Predicted effects of substitutions in a nanobody against a hemerythrin-like domain

The target is a hemerythrin-like domain-containing protein from an unclassified member of the Spirochaetota, and the sequence used may be one domain of a longer protein. Hemerythrin-like domains are typically bundles of four helices that hold iron. The binder is a nanobody, a single antibody domain of 120 residues. Structures and binding effects alike are computed here, not measured, and either could be wrong.

Target sequence: MPFVEWKDELSVGVQSIDAQHKNLLGIINELHDAMQHGKGKDALFSVFEKMSQYADEHFTYEEKILTDHNYPLLAGQKAQHEEFTRKAEEFKEGFDSGRALISVSVLDFLRDWWVSHIAQSDKKYASFLEGKDVK
Starting nanobody: DVQLVESGGGLVQPGGSLRLSCAASGDTSSLNKMGWYRQAPGKQRELVATISSYGRIRYADSVKGRFTISRDNAKNTVYLQMNSLRPEDTAVYYCNAGGPGPDGYLEHYWGQGTLVTVSS

Computed backbone of the complex, before any changes:
């Protein structure tokens, strides 16, 4: 059973965004699998960087769509995206300095944050985008 | 496909300035984000700055206040104004553009790089 599972209830009704959400959860599972198989520090960090870069690109994609359609709650979306970005940079600084390792608590944060963000914040824009021909 | 062409690199004294340009050509309709990374000898490639088509900007802490990124969406060109250059800014600077597509795969395009040398 994967560490984090895509469920159809997480869909926001936009094919491109759903695909990106699935890929993000997949990278989190990749990180978990690498840790469970005892991969070294550099390999774990590489997967974490992959997740962090993908997340930033996803936020950029999502915010463009919401900006183009004048989503009224966009500021809240941006604030949550900034929160994740700050936390991810905090983890990276700890890893780069050797003061911290990629750990179970990092995995728990990633799973909980992404599932909560998708299920709560992203779902709010789903109905707003309905009928606006966003693919 | 997309091609990225950097220009503006060169040799400059500490405290000097350079302006890098990166022009994108080809199928540029999907380029939501453009930016600059750099790689110094013996170091990993690192983010310098990025800018989205709608104005989302990020800078590495090491360049904040000294570098300014800007974008001309009509020309699909991104610029990096580098002021107050230091020897530690010496690197090959790479233009980067793209992001995840509708199928969720990450598509990024990279330029070949332009060398910036800051030397007294």

Numbering runs sequentially along each chain as shown. The site lies on the target's helices. Its centre is a stretch from Gln53 to Lys64 that mixes acids (Asp56, Glu57, Glu63) with aromatic residues (Tyr54, Phe59, Tyr61). Gln15 to Asn23 form one edge, and Glu82, Thr85 and Glu89 form another. The nanobody reaches it with all three of its variable loops, CDR1, CDR2 and CDR3. The starting nanobody is the first template, and each mutant is compared with the template of the moment.

The first mutant carries G98Y. Gly98 sits early in CDR3 and makes only slight contact with the target's Glu57. The mutant scores below the template, which stays in place. The model no longer settles on a reliable arrangement, so no contacts can be read for Tyr98. A plausible reason is bulk: a large ring now occupies a spot where glycine has no side chain.

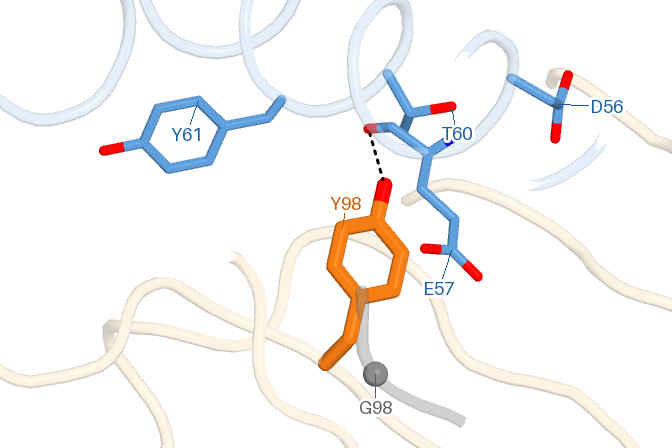
G98Y in close-up, with the old side chain in gray, the new one in orange, and the target's Asp56, Glu57, Thr60 and Tyr61 in blue. Each close-up shows one of several predicted models, with close polar atoms joined by dashes; the text follows the consensus of the predictions, so the two can differ.

The next mutant combines three CDR3 substitutions, P100V, G104F and Y105I. In the template, Pro100 packs against the target's Gln20 and Glu57, the backbone of Gly104 hydrogen-bonds to Asn23 and Tyr54, and Tyr105 lightly touches those same two residues. Predicted binding is weaker, and the template is kept. The binder's placement is uncertain, so the new contacts are unknown. Bulk at position 104 may contribute, but the three changes cannot be separated.

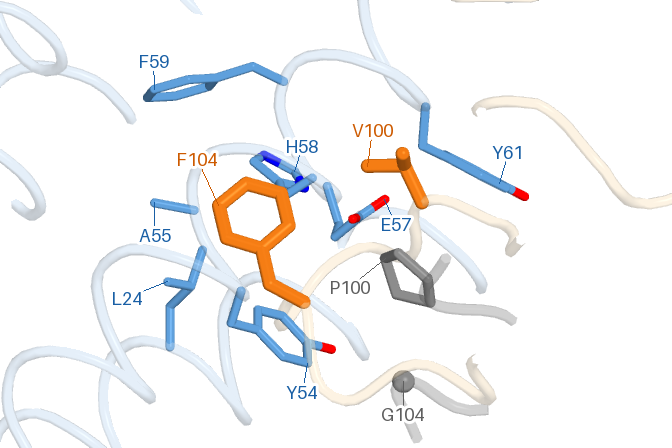
G104F and P100V, with the mutant laid onto the earlier design's pose, near the target's Leu24, Tyr54, Ala55, Glu57, His58, Phe59 and Tyr61.

P102S comes next, alone. Pro102, in the middle of CDR3, grazes the target's Ser16 and Ala19. The mutant scores level with the template, which is not replaced. Ser102 packs against Ser16. Elsewhere, the binder's Tyr54 gains packing on the target's Lys78, and Arg56 gains packing on Phe59 and a hydrogen bond to Thr85, while His108 loses its packing on Glu57. These gains and losses may simply offset each other.

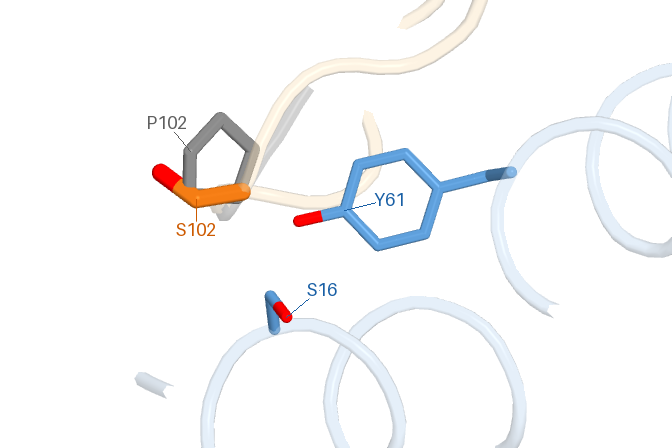
P102S in close-up, with the target's Ser16 and Tyr61.

Another triple mutant joins S52K in CDR2 to G101M and L106F in CDR3. Ser52 lightly touches the target's Thr60, Gly101 has no lasting contact, and Leu106 packs on Tyr54 and Glu57. The mutant scores below the template and is set aside. Its pose is not reliable enough to show what Lys52, Met101 or Phe106 do, so the contacts do not explain the result or single out one substitution.

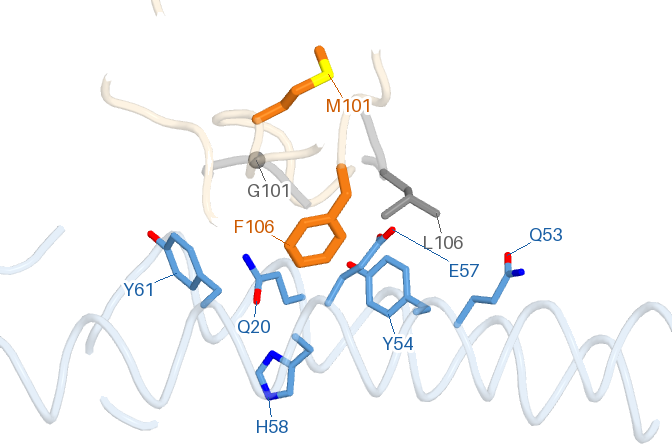
L106F and G101M in close-up, with the target's Gln20, Gln53, Tyr54, Glu57, His58 and Tyr61.

G104E tests position 104 by itself. Here the backbone of Gly104 provides hydrogen bonds to the target's Asn23 and Tyr54. Predicted binding is weaker, so the template stands. Once more the model cannot place the complex with confidence. The likely problem is size, since glutamate puts a long side chain where glycine lets the backbone approach the target.

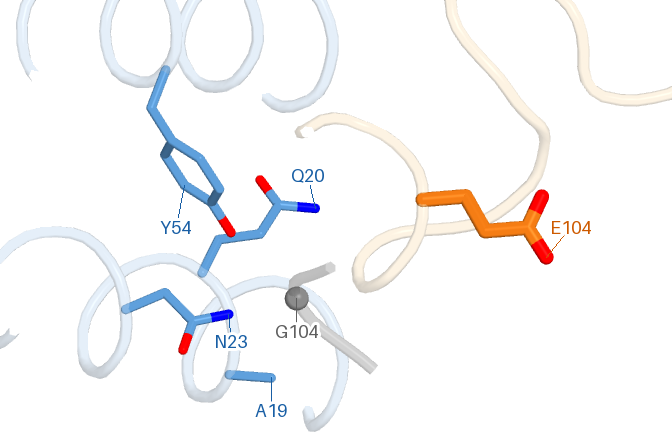
G104E, with the mutant laid onto the earlier design's pose, near the target's Ala19, Gln20, Asn23 and Tyr54.

The following mutant pairs G98K with P102L. Both original residues make only marginal contact, Gly98 with the target's Glu57 and Pro102 with Ser16 and Ala19. The pair scores below the template and is not carried forward. No trustworthy pose emerges. A long side chain at 98 may be hard to fit, despite lysine's charge being opposite to that of Glu57, but Leu102 could equally be at fault.

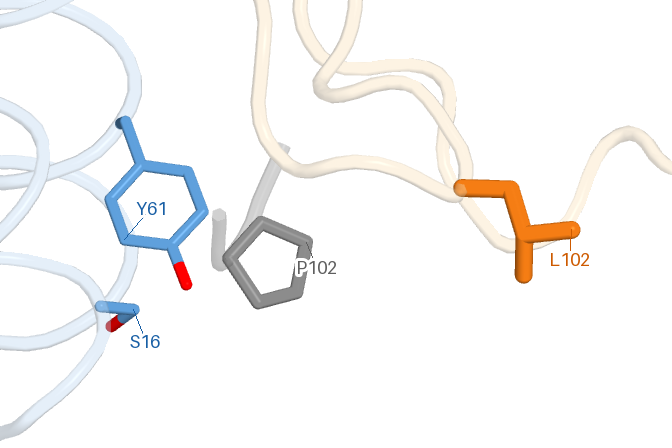
P102L, with the mutant laid onto the earlier design's pose, near the target's Ser16 and Tyr61.

L31I is a small change in CDR1, at a residue with no steady contact with the target. Predicted binding is far stronger, and this mutant becomes the template. Ile31 does not make a steady contact either. The differences appear at the binder's Arg56, which now packs on the target's Phe59 and Thr60 and forms a salt bridge with Glu82. How so slight a change in side-chain shape leads to this is not visible in the contacts.

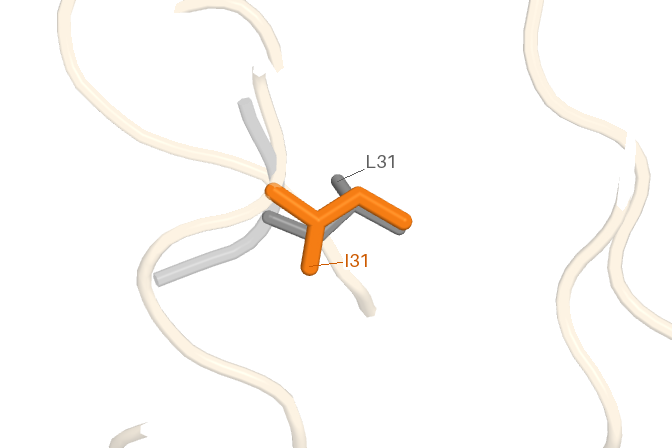
L31I in close-up, where no target residue is close enough to be drawn.

On this new template, K33S changes another CDR1 residue. Lys33 forms salt bridges with the target's Asp56 and Glu57. The mutant scores far below the template, which remains. Ser33 hydrogen-bonds to Glu57, but the whole pose shifts. Arg56 loses its packing on Phe59 and Thr60, Pro100 leaves Gln20, and the binder's Arg58 comes near Lys92, a like charge. Tyr105 gains packing on Ala19, and the backbone of Gly104 a hydrogen bond to Gln20. In this template, the loss of lysine's charge opposite two acids probably matters.

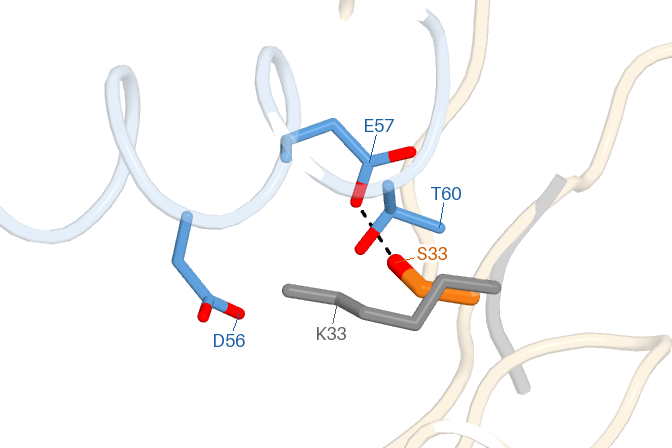
K33S in close-up, with the target's Asp56, Glu57 and Thr60.

The next mutant combines S29F in CDR1 with P100F and H108N in CDR3. Ser29 has no steady contact, Pro100 packs on the target's Gln20 and Tyr61, and His108 packs on and hydrogen-bonds to Glu57. Predicted binding is far weaker, so the template is unchanged. Phe100 actually packs more widely, on Gln20, Tyr54, Glu57, His58 and Tyr61, while Phe29 touches nothing steadily. Asn108 only grazes Gln53, and both Asn32 and Arg56 lose packing on Thr60. The loss of histidine's contacts with Glu57 is a possible cause, though three changes are mixed here.

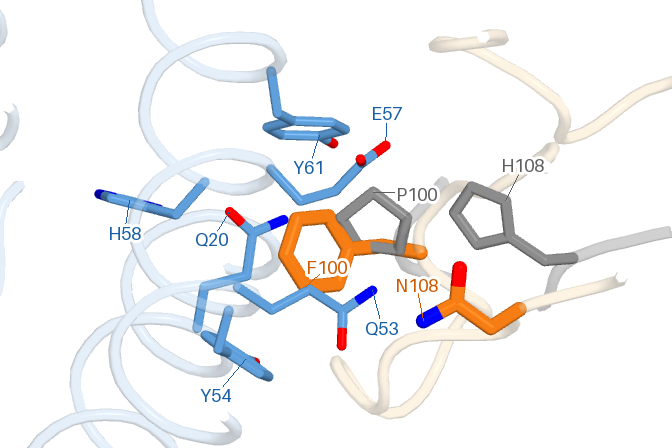
P100F and H108N in close-up, with the target's Gln20, Gln53, Tyr54, Glu57, His58 and Tyr61.

N32L, S53Y and P100E are then tried together. Asn32 in CDR1 packs on the target's Thr60, Ser53 in CDR2 lightly touches Lys64, and Pro100 packs on Gln20 and Tyr61. The mutant scores far below the template and is dropped. Leu32 packs on Thr60 and Tyr61, but Tyr53 makes little contact, and Glu100 keeps only Tyr61. The pose moves, and Arg56 loses its packing on Phe59 and Thr60. Placing a negative charge at position 100, beside an acidic surface, may contribute.

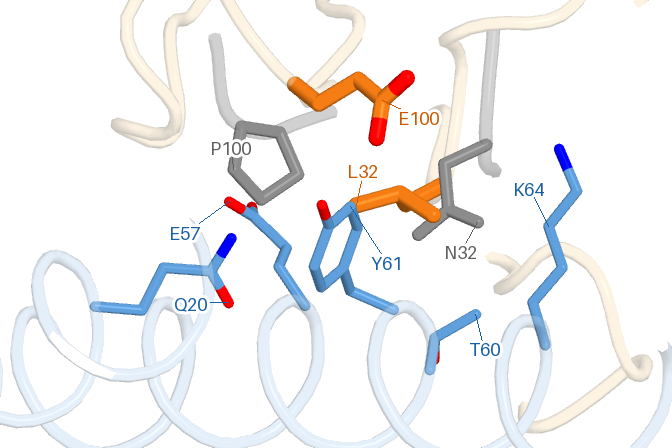
N32L and P100E in close-up, with the target's Gln20, Glu57, Thr60, Tyr61 and Lys64.

Y54G in CDR2 is next, joined by P100M and P102G in CDR3. The binder's Tyr54 packs on the target's Thr60, Glu63 and Lys64 and hydrogen-bonds to Glu63 and to the backbone of Thr60. Pro100 packs on Gln20 and Tyr61, and Pro102 grazes Ser16 and Ala19. This mutant scores below the template, which is retained. Met100 packs on Gln20, Tyr54, Glu57 and His58, but Gly54 has only a backbone hydrogen bond to Lys78, and Arg56 loses its salt bridge with Glu63. Losing the large, polar-tipped tyrosine side chain is the likeliest cost, though not an isolated one.

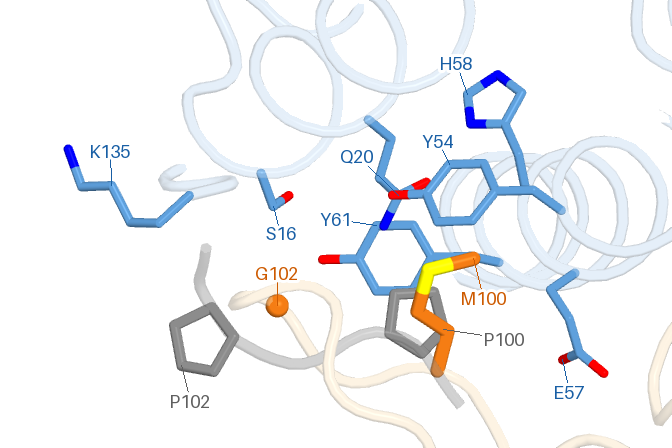
P100M and P102G in close-up, with the target's Ser16, Gln20, Tyr54, Glu57, His58, Tyr61 and Lys135.

H108N is now made alone. His108, late in CDR3, packs on the target's Glu57 and hydrogen-bonds to it. Predicted binding is far weaker, and the template holds. The model offers no dependable pose for Asn108. Asparagine is smaller and lacks the aromatic ring, so it probably cannot replace histidine here. This substitution is damaging enough in the predictions to account for the earlier triple mutant's fall.

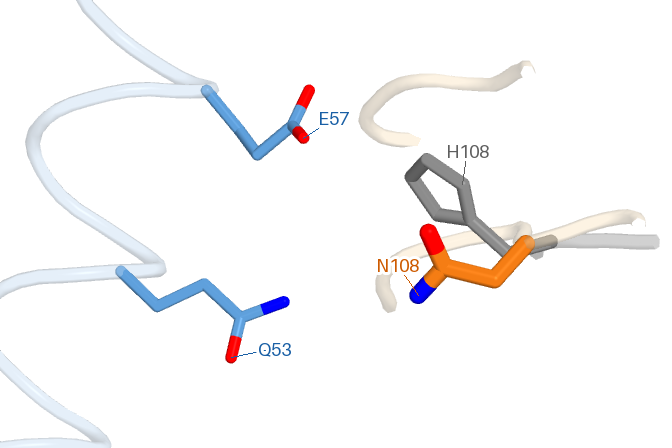
H108N in close-up, with the target's Gln53 and Glu57.

A further combination is N32R, R58M and P102V, one substitution in each CDR. Asn32 packs on the target's Thr60, Arg58 forms a salt bridge with Glu89, and Pro102 lightly touches Ser16 and Ala19. The mutant scores far below the template and goes no further. Its placement is too uncertain for contacts to be read. Methionine cannot supply the charge that pairs Arg58 with Glu89, which is a likely part of the loss.

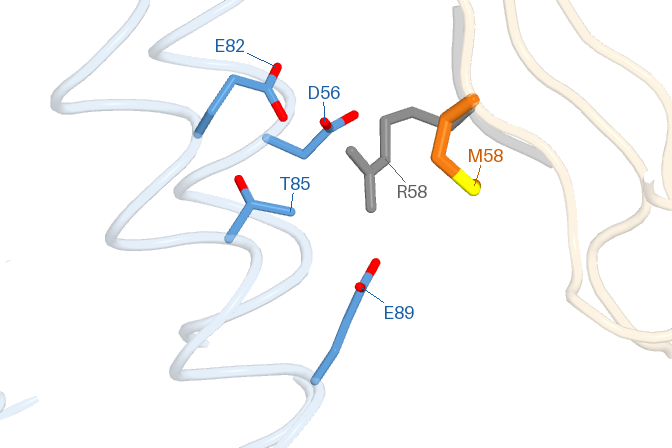
R58M, with the mutant laid onto the earlier design's pose, near the target's Asp56, Glu82, Thr85 and Glu89.

The next mutant brings together K33S, P100F and P102S. Lys33 holds salt bridges to the target's Asp56 and Glu57, Pro100 packs on Gln20 and Tyr61, and Pro102 makes marginal contact with Ser16 and Ala19. Predicted binding is stronger, and this mutant becomes the template. Ser33 hydrogen-bonds to Glu57, and Phe100 packs on Gln20, Tyr54, Glu57, His58 and Tyr61, while Ser102 just reaches Ala19. Asn32 gains hydrogen bonds to the side chain and backbone of Glu57, and Arg56 gains one to the backbone of Asp56. Arg56 loses its salt bridge with Glu82, and His108 its hydrogen bond to Glu57. The broad aromatic packing of Phe100 may compensate for the lost lysine, although the trio is not separated.

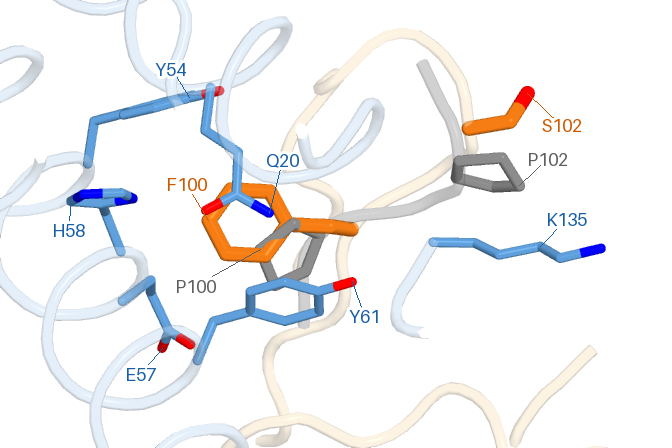
P100F and P102S in close-up, with the target's Gln20, Tyr54, Glu57, His58, Tyr61 and Lys135.

G98T and G101Y follow, both in CDR3. Gly98 barely reaches the target's Glu57, and Gly101 has no steady contact. The pair scores above the template and replaces it. Thr98 packs on Glu57 and hydrogen-bonds to it, whereas Tyr101 still finds no lasting partner. Two changes look unhelpful: the backbone of Gly104 loses its hydrogen bond to Asn23, and the binder's Asp61 comes near Glu89, a like charge. Threonine is small and polar, which probably suits position 98, but a role for Tyr101 cannot be excluded.

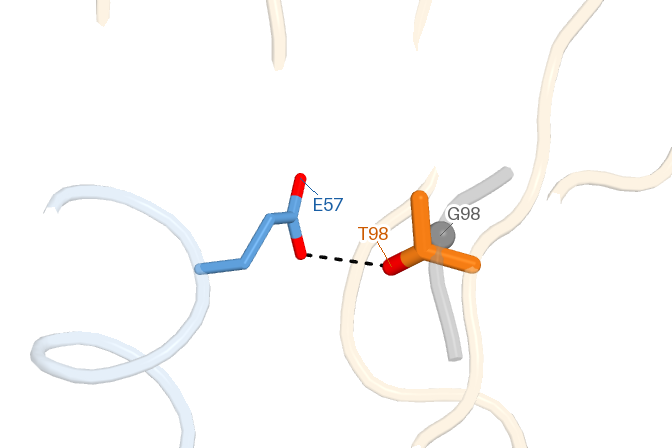
G98T in close-up, with the target's Glu57.

D103Q changes a CDR3 residue whose backbone hydrogen-bonds to the target's Asn23. The mutant scores below the template, which is kept. Gln103 preserves that backbone bond, and Gly104 regains its own to Asn23, but Thr98 loses its hydrogen bond to Glu57. That loss may contribute; the contacts at 103 itself do not explain the drop.

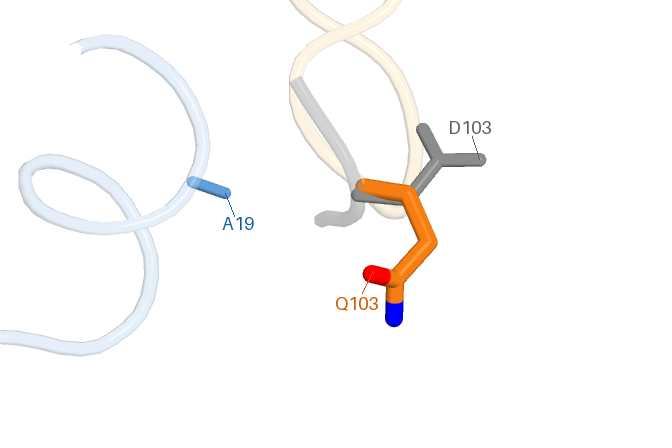
D103Q in close-up, with the target's Ala19.

S52K and R58S in CDR2 are combined with S102N in CDR3. Ser52 lightly touches the target's Thr60, Arg58 forms salt bridges with Asp56, Glu82 and Glu89 and packs on Thr85, and Ser102 grazes Gln15, Ser16 and Ala19. Predicted binding is far weaker, so the template is unchanged. Lys52 gains a salt bridge with Asp56 and packs on Thr60, and Asn102 touches what Ser102 did. Ser58, however, has no steady contact. One new lysine probably does not make up for an arginine that meets three acids, though the changes come together.

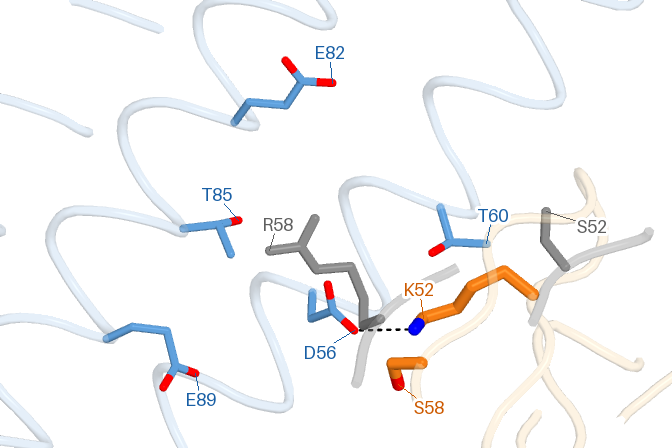
R58S and S52K in close-up, with the target's Asp56, Thr60, Glu82, Thr85 and Glu89.

The best design is therefore the mutant that adds G98T and G101Y. It differs from the starting nanobody by L31I, K33S, G98T, P100F, G101Y and P102S, its predicted binding is far stronger, and its modelled interface is confident.

Final nanobody: DVQLVESGGGLVQPGGSLRLSCAASGDTSSINSMGWYRQAPGKQRELVATISSYGRIRYADSVKGRFTISRDNAKNTVYLQMNSLRPEDTAVYYCNATGFYSDGYLEHYWGQGTLVTVSS

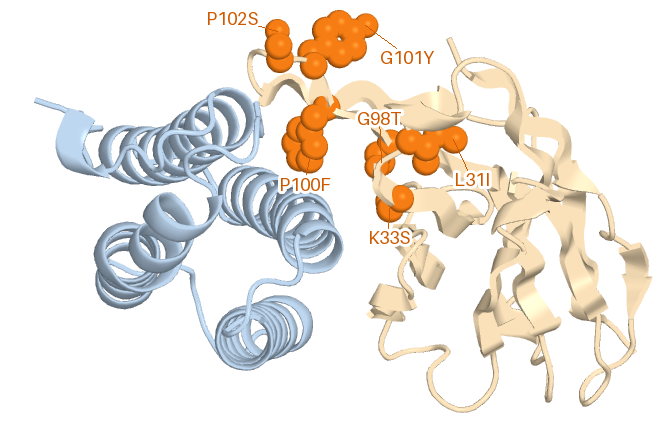
The whole final complex, with the target in pale blue, the binder in pale orange, and the side chains that differ from the start as orange spheres.

The predictions favor a binder that surrounds the target's Glu57 with small polar groups and nearby packing. In the final model, Asn32, Ser33 and Thr98 hydrogen-bond to it, while Phe100 and Leu106 pack on it and on Tyr54. Position 98 seems to want a small polar side chain, as tyrosine alone and lysine in a pair both score lower. Position 100 seems to suit a broad aromatic one, though phenylalanine also appears in a losing mutant that carries H108N. Serine at 33 fails alone but is accepted alongside P100F and P102S, so its value depends on its surroundings.

In CDR2, the acids call for positive charge. Arg58 meets Asp56, Glu82 and Glu89, and both mutants that remove it score far lower, always with other changes present. Arg56 serves Asp56 and Glu63 but is never substituted. Tyr54 of the binder appears worth keeping for its packing and hydrogen bonds, on the evidence of one combined mutant.

Position 104 favors glycine, whose backbone bonds to the target: glutamate alone scores lower, as does a combination containing phenylalanine. Asp103 and His108 are also best left alone, although His108 is tested only before Phe100 arrives and has no notable contact in the final model. Isoleucine at 31 helps greatly for reasons the contacts do not show. The things to avoid are bulk at 98 or 104, the loss of arginine at 58 and, more tentatively, added negative charge facing the acidic surface.